User: The target is a TerB family tellurite resistance protein from a Bacteroidota bacterium, possibly just one domain of it.

Target sequence: MLYQLEKLNETEKELVLNAPAYITLLIAGADDDITESEIRRSLQLVHTKTYSESIDIQDIYEKIDRDFEDRLTDLIDSLPKTLQEREATILGELSKLNTILPKMDTKISSKYYQSLLSFATFIAQAAGGIVGFDKVSHREEKFVKLPMIKDPKLA

Starting binder, an 89-residue minibinder: SEEEMQKELAKLAKEAEEEIKKYKEKFEKKKKKDDDDDDDDDEELEELEFDFQIFLYNIDELAENGYNRRGIDYLIREFRRLLREMRAQ

Structure prediction before any mutation:
Amino acid sequence: MLYQLEKLNETEKELVLNAPAYITLLIAGADDDITESEIRRSLQLVHTKTYSESIDIQDIYEKIDRDFEDRLTDLIDSLPKTLQEREATILGELSKLNTILPKMDTKISSKYYQSLLSFATFIAQAAGGIVGFDKVSHREEKFVKLPMIKDPKLA
Amino acid sequence: SEEEMQKELAKLAKEAEEEIKKYKEKFEKKKKKDDDDDDDDDEELEELEFDFQIFLYNIDELAENGYNRRGIDYLIREFRRLLREMRAQ
């Protein structure tokens, strides 16, 4: 039981747990189908966050980590196959965090939001391969700041 | 203490950057000597470099999010794993 999410219903909890997978697909899947190495990289990043994130949200990431590969593969199978429809769906789902995050303790939701920003940045950097690790493509640059999600401290 | 953990992480980051630099230089010299261009070797280097970049990134994340012993111990284990992988090649 994740106390940080106790005020959320089950659909809202699932979105909080799915958000990193949605971000992975939004950014790493921007040009082509997501590759096995991009999947591995996202799994590794989620796993490290169970150790490197604030103690206040580490157990959220432990829950995400436990199920992340399944969540990612389920979304790959269920999301629209065209790039435009997939992006629209992901943007719509992530924007629901704007009604969800205010229901959470602001200290917690702020740290969770910052964790999503750092996750998006690192995925964007990694998606460019060795040469592009220090660079973010124009498309990845559009989404890396997660413009569809409002900073809960500013909301 | 937080100060001790900060010094530990700074030392770990410096060692990691030095080791990956040495590995990349060694790898580039091997490729120039060897006429066989093996794509599996290139992919392995990319994954190893990604793991090092995650490692360095997590050092910064711990500093930003609050130092903790569990996180530092994990990063030390990760560094040792990465060193073993580099030495196996």
């Amino acid at each position: 039981m994740l106390y940080q999410l106790e005020k959320l219903n089950e659909t809202e909890k699932e979105l909080v747990l799915n958000a990193p997978a949605y971000i992975t697909l939004l950014i790493a899947g921007a040009d082509d189908d997501i590759t096995e190495s991009e999947i591995r990289r996202s799994l590794q990043l989620v796993h490290t966050k169970t150790y490197s994130e604030s103690i206040d949200i580490q157990d959220i990431y432990e829950k995400i980590d436990r199920d992340f590969e399944d969540r990612l593969t389920d979304l790959i199978d269920s999301l629209p196959k065209t790039l435009q429809e997939r992006e629209a769906t992901i943007l719509g789902e992530l924007s629901k965090l704007n009604t969800i995050l205010p229901k959470m303790d602001t200290k917690i939701s702020s740290k969770y939001y910052q964790s999503l920003l750092s996750f998006a940045t690192f995925i964007a950097q990694a998606a460019g391969g060795i040469v592009g690790f220090d660079k973010v493509s124009h498309r990845e640059e559009k989404f890396v700041k997660l413009p569809m999600i409002k900073d809960p401290k500013l909301a | 203490s937080e100060e001790e953990m900060q010094k530990e992480l700074a030392k770990l980051a410096k060692e990691a950057e030095e080791e990956i630099k040495k590995y990349k230089e060694k790898f580039e010299k091997k490729k120039k000597k060897d006429d066989d261009d093996d794509d599996d070797d290139d992919e392995e280097l990319e994954e190893l470099e990604f793991d090092f970049q995650i490692f360095l990134y997590n050092i910064d994340e711990l500093a930003e999010n609050g130092y903790n012993r569990r996180g530092i111990d994990y990063l030390i284990r990760e560094f040792r794993r990465l060193l073993r992988e580099m030495r196996a090649q």

Where does the binder sit?

Advisor: On a mostly helical surface, where the target presents positively charged R40 and R41, a nonpolar patch around L45, F122 and F133, and a stretch from H47 to S54. The binder meets it with helices 2 and 3. All structures and binding effects here are model predictions, untested by any assay.

User: Any binding penalty from L45W, in the binder's helix 2?

Advisor: None is predicted, and no bonus either. The leucine only grazes target I130, and tryptophan finds no lasting partner, so the extra bulk seems to go unused. The starting design remains the running best.

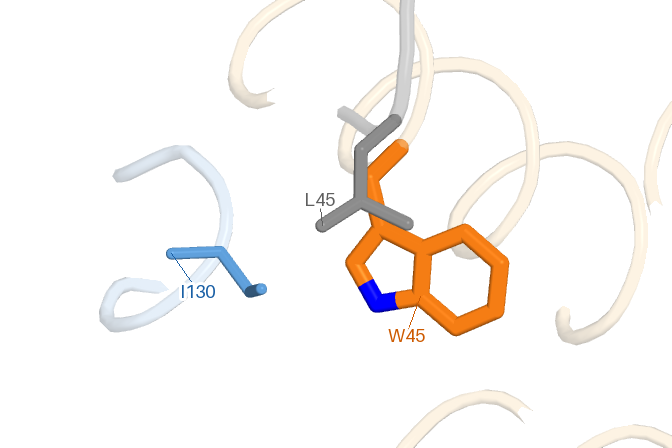
L45W near target I130, with the old side chain gray, the new one orange and target residues blue. In every panel, a dashed line is a polar contact in that particular model; the description keeps to bonds found in a majority of the models.

User: How would Q53W, in the same helix, change engagement with the target?

Advisor: Predicted engagement is about unchanged. Glutamine lies against target F122 and F133, while tryptophan lies against V131 and F133. This looks like an even trade of nonpolar contacts, and it is not kept.

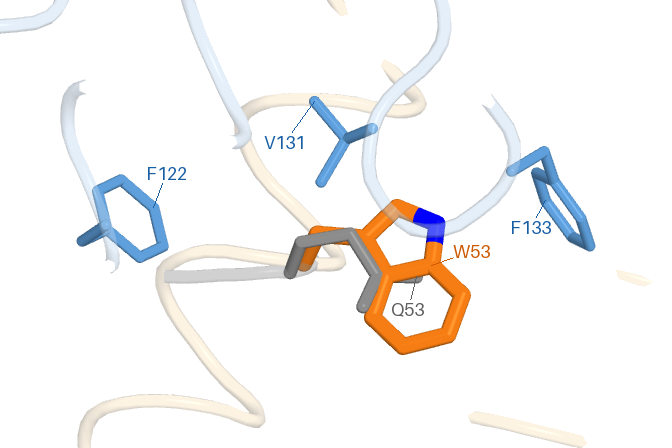
Q53W with target F122, V131 and F133.

User: Does the E61Q variant bind more tightly than the running best?

Advisor: Yes, it is predicted to bind more tightly. This helix 2 glutamate sits close to target E53, another negative charge. Glutamine is similar in size but neutral, and settles against target S52. Relief of repulsion is the likely reason for the gain, and E61Q is carried forward.

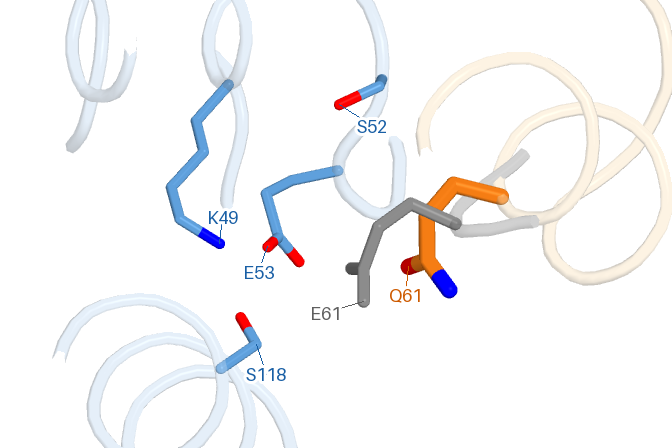
E61Q with target K49, S52, E53 and S118.

User: Is binding enhanced by K24Y, E46D and Y74L together?

Advisor: No, predicted binding is diminished. Binder position 24, in helix 1, has no steady target contact either way, and position 46, in helix 2, stays marginal. In helix 3, Y74 rests against target H47, T48 and Y51, whereas leucine reaches only Y51. Losing the broad ring may be the cost, though the mutations can't be separated. None is kept.

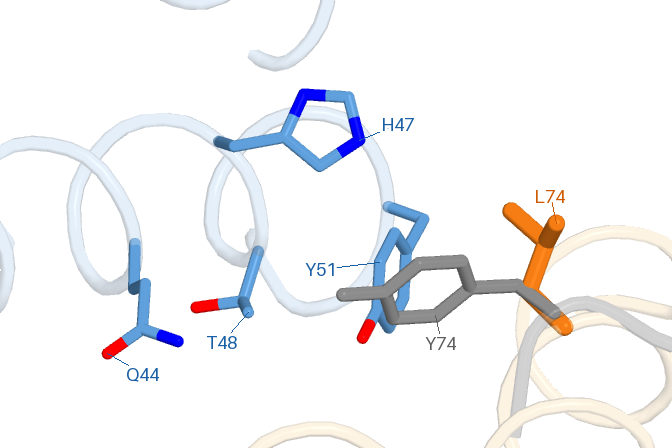
Y74L with target Q44, H47, T48 and Y51.

User: Any penalty from K24L, Y57W and Y74F?

Advisor: Yes, a predicted penalty, so these are dropped. Binder position 24 again makes no steady contact. In helix 2, tryptophan at 57 keeps tyrosine's contact with target F122 but loses its hydrogen bond to S118. Phenylalanine at 74 keeps target T48 and Y51 but loses H47. Either ring swap could contribute.

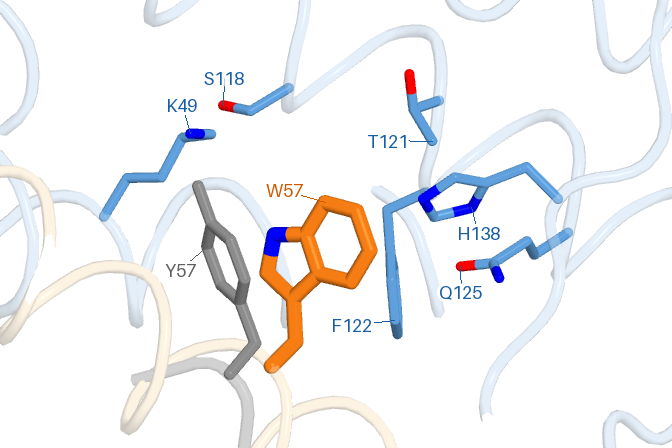
Y57W with target K49, S118, T121, F122, Q125 and H138.

User: How would E46Y, E47K and N65S, all in helix 2, change engagement?

Advisor: They greatly weaken predicted engagement, and the binder can no longer be placed reliably. In the running best, binder E46 brushes target R41, E47 forms salt bridges with R40 and R41 and a hydrogen bond to S37, and N65 bonds to the S52 backbone. A lysine facing arginines is a plausible culprit, but there are no dependable new contacts to check. The design is discarded.

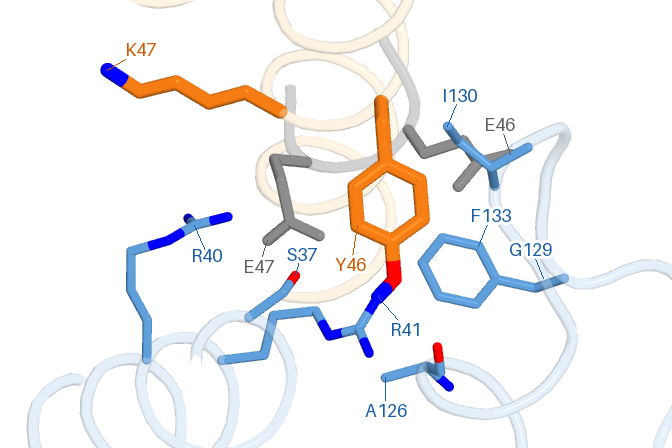
E46Y and E47K with target S37, R40, R41, A126, G129, I130 and F133.

User: Does E46R alone bind more tightly than the running best?

Advisor: No, less tightly in the prediction, and it is not kept. The glutamate's light touch on target R41 disappears, and arginine finds no steady partner. Binder E47 also loses its bond to target S37. Added positive charge probably sits poorly beside the target's arginines.

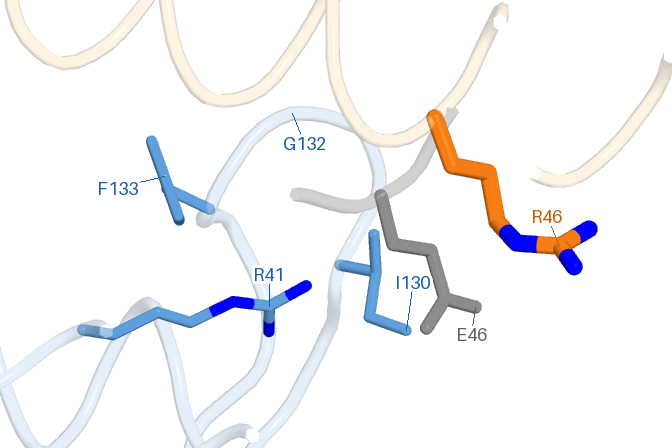
E46R with target R41, I130, G132 and F133.

User: Is binding enhanced by N58M, in helix 2?

Advisor: No, computed binding is essentially unaltered. Asparagine hydrogen-bonds to target S52, while methionine gives up that bond and leans on T48 and S52. Nonpolar contact apparently makes up for it, and the running best stands.

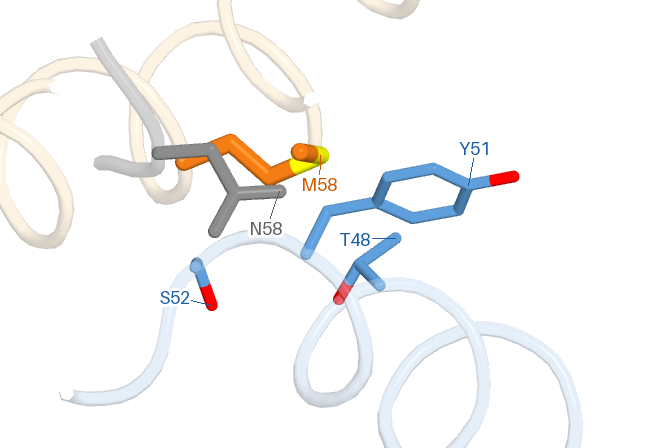
N58M with target T48, Y51 and S52.

User: Any penalty from E47D, which keeps the charge?

Advisor: Yes, a penalty is predicted. Aspartate retains the bond to target S37 and the salt bridge with R41, but loses the bridge with R40. Being one carbon shorter, it seems unable to serve both arginines. The binder keeps E47.

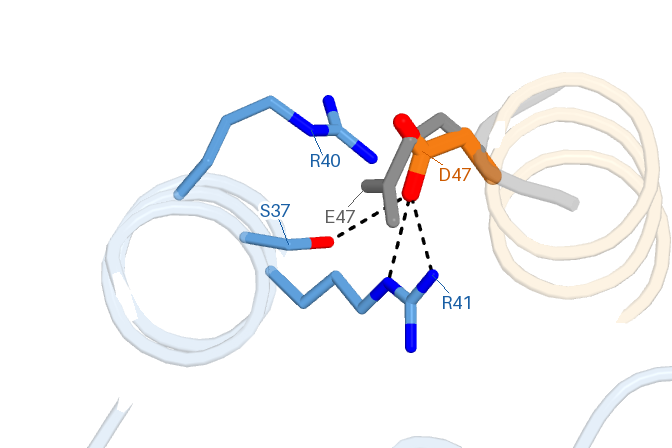
E47D with target S37, R40 and R41.

User: How would Y57H change engagement?

Advisor: It leaves modelled engagement about the same. Histidine loses tyrosine's hydrogen bond to target S118 but still rests on F122, suggesting that a smaller ring suffices and the bond is dispensable. The running best is unchanged.

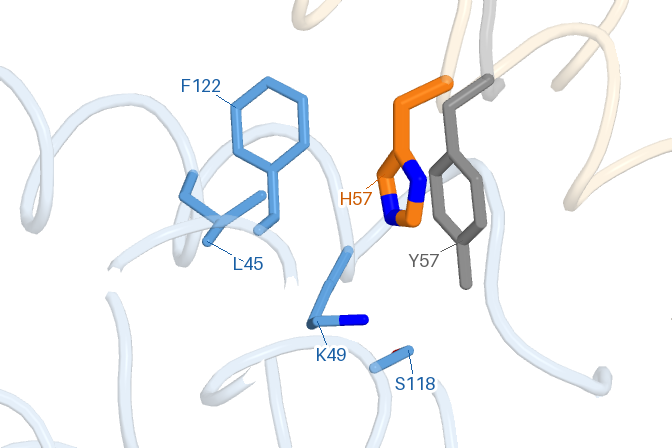
Y57H with target L45, K49, S118 and F122.

User: Does I54L, in helix 2, bind more tightly than the running best?

Advisor: Yes, tighter binding is predicted. Isoleucine contacts target L45, T48 and F122, and leucine keeps those while adding Q44. Nearby, binder Y57 gains contact with target L45 and a hydrogen bond to K49. Leucine branches farther from the backbone, which may fit this hollow better. I54L joins E61Q in the running best.

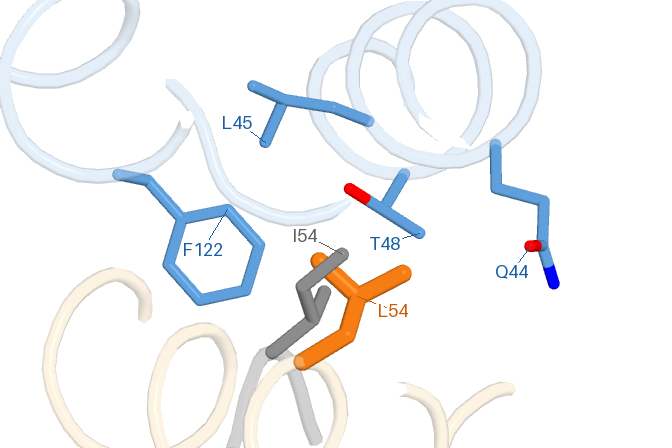
I54L with target Q44, L45, T48 and F122.

User: Is binding enhanced by F50Q, one turn away?

Advisor: No, it is predicted to be essentially unaltered. Phenylalanine spreads across target R41, Q44, F122, A126 and F133. Glutamine keeps only R41, but hydrogen-bonds to it, and binder E47 and D51 form new bonds to that arginine too. Polar contacts may offset the lost packing. F50 stays.

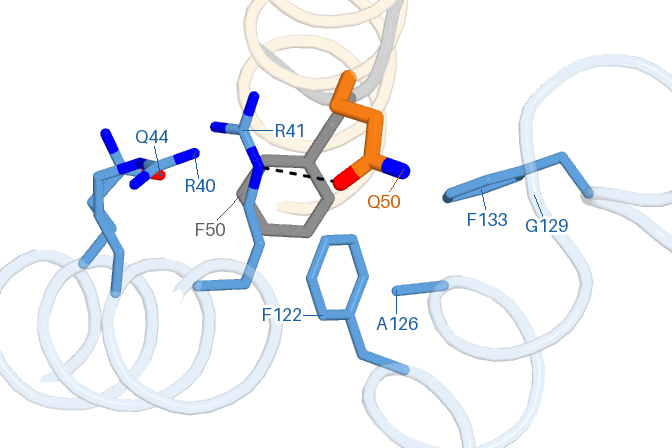
F50Q with target R40, R41, Q44, F122, A126, G129 and F133.

User: Any penalty from D51E, Q53S and G71N?

Advisor: Yes, a large predicted penalty, and all are dropped. Binder position 51 only skims target Q44 either way, and serine at 53 touches F122 in place of F133. In helix 3, asparagine at 71 bonds to the backbone of target Y51, which glycine hardly meets. Meanwhile binder R70 loses its hold on target Y51 and the T50 backbone. The asparagine may displace it, but no mutation is isolated.

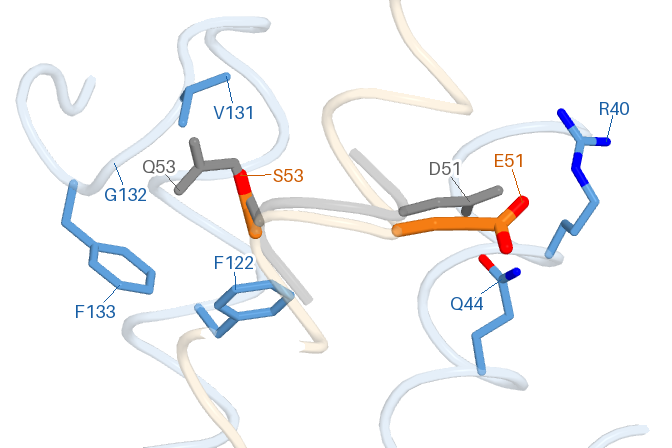
Q53S and D51E with target R40, Q44, F122, V131, G132 and F133.

User: How would F52Y, Y57H and N58S, all in helix 2, change engagement?

Advisor: They strengthen predicted engagement, and all are carried forward. Binder position 52 has no steady contact before or after. Histidine at 57 keeps only target F122, and serine at 58 gives up asparagine's bonds to T48 and S52. However, binder Q61 gains hydrogen bonds to target S52 and E53, and binder E46 regains a salt bridge with target R41. Smaller side chains may let the helix settle differently. Y57H alone was neutral in an earlier design, so the credit stays with the combination.

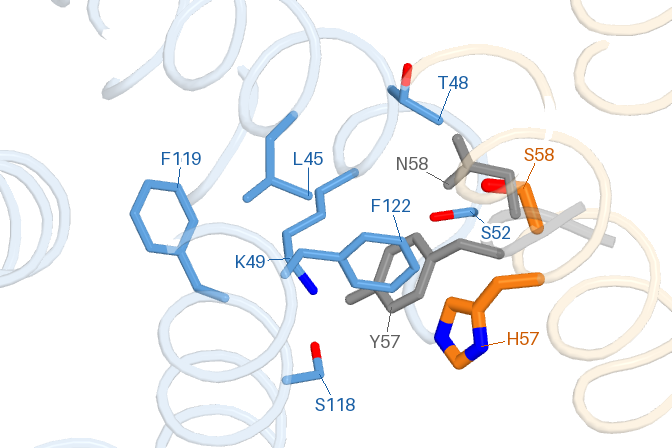
Y57H and N58S with target L45, T48, K49, S52, S118, F119 and F122.

User: Does L75F, in helix 3, bind more tightly than the running best?

Advisor: No, about as tightly in the model. Leucine has no steady partner, while phenylalanine reaches target T48, Y51 and S52. But binder Y74 loses hydrogen bonds to target Q44 and T48, and binder R70 loses its bond to target Q58. The changes seem to cancel, and L75 stays.

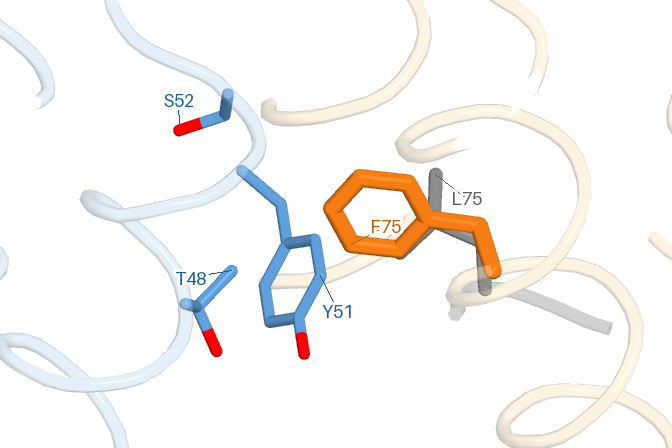
L75F with target T48, Y51 and S52.

User: Is binding enhanced by L45Q, F55I and L62T, in helix 2?

Advisor: No, predicted binding is sharply diminished, so none is kept. Glutamine at binder position 45 picks up target I130, isoleucine at 55 loses faint contacts with Q44 and T48, and position 62 still just brushes Y51 and S52. These shifts hardly explain so large a drop. Binder Q61 also loses its bonds to target S52 and E53, perhaps because the β-branched replacements disturb the helix.

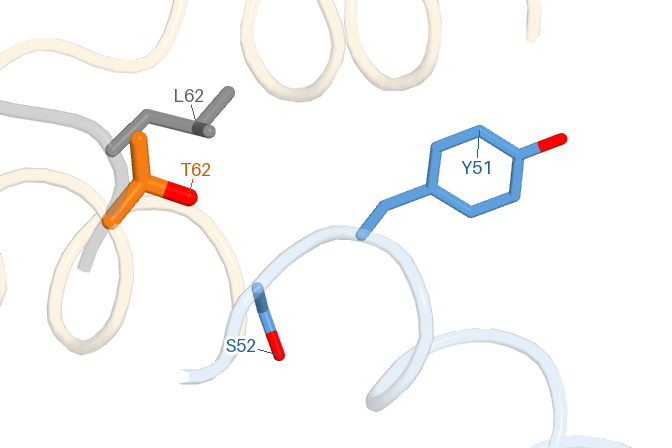
L62T with target Y51 and S52.

User: Which design is best overall?

Advisor: The one carrying F52Y, I54L, Y57H, N58S and E61Q. It is predicted to bind far better than the start, with a confidently modelled interface.

Final sequence: SEEEMQKELAKLAKEAEEEIKKYKEKFEKKKKKDDDDDDDDDEELEELEFDYQLFLHSIDQLAENGYNRRGIDYLIREFRRLLREMRAQ

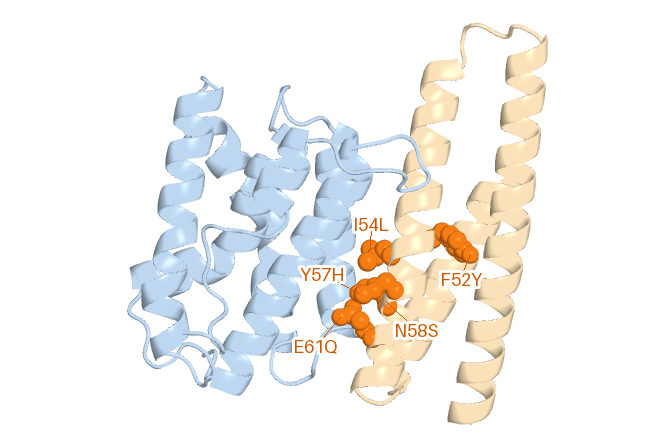
The final complex, with the target pale blue, the binder pale orange and side chains that differ from the start as orange spheres.

User: What does this target want from a binder?

Advisor: The predictions favor acidic residues facing target R40 and R41, supplied by binder E46, E47 and D51, with glutamate's reach at 47. They favor leucine at binder position 54, against target Q44, L45, T48 and F122, and neutral glutamine at 61, beside target S52 and E53.

Binder positions 50, 53 and 57 cover the patch around target F122 but tolerate some variety, as does 58 nearby. Binder N65, R70 and Y74 hold the stretch from target H47 to S54. Tyrosine looks worth keeping at 74, though it was only replaced alongside other mutations.

The predictions argue against positive charge near the target's arginines, a shorter acid at binder position 47 and negative charge beside target E53. Larger rings at binder positions 45, 53 and 75 bring no predicted gain, even where they add contacts.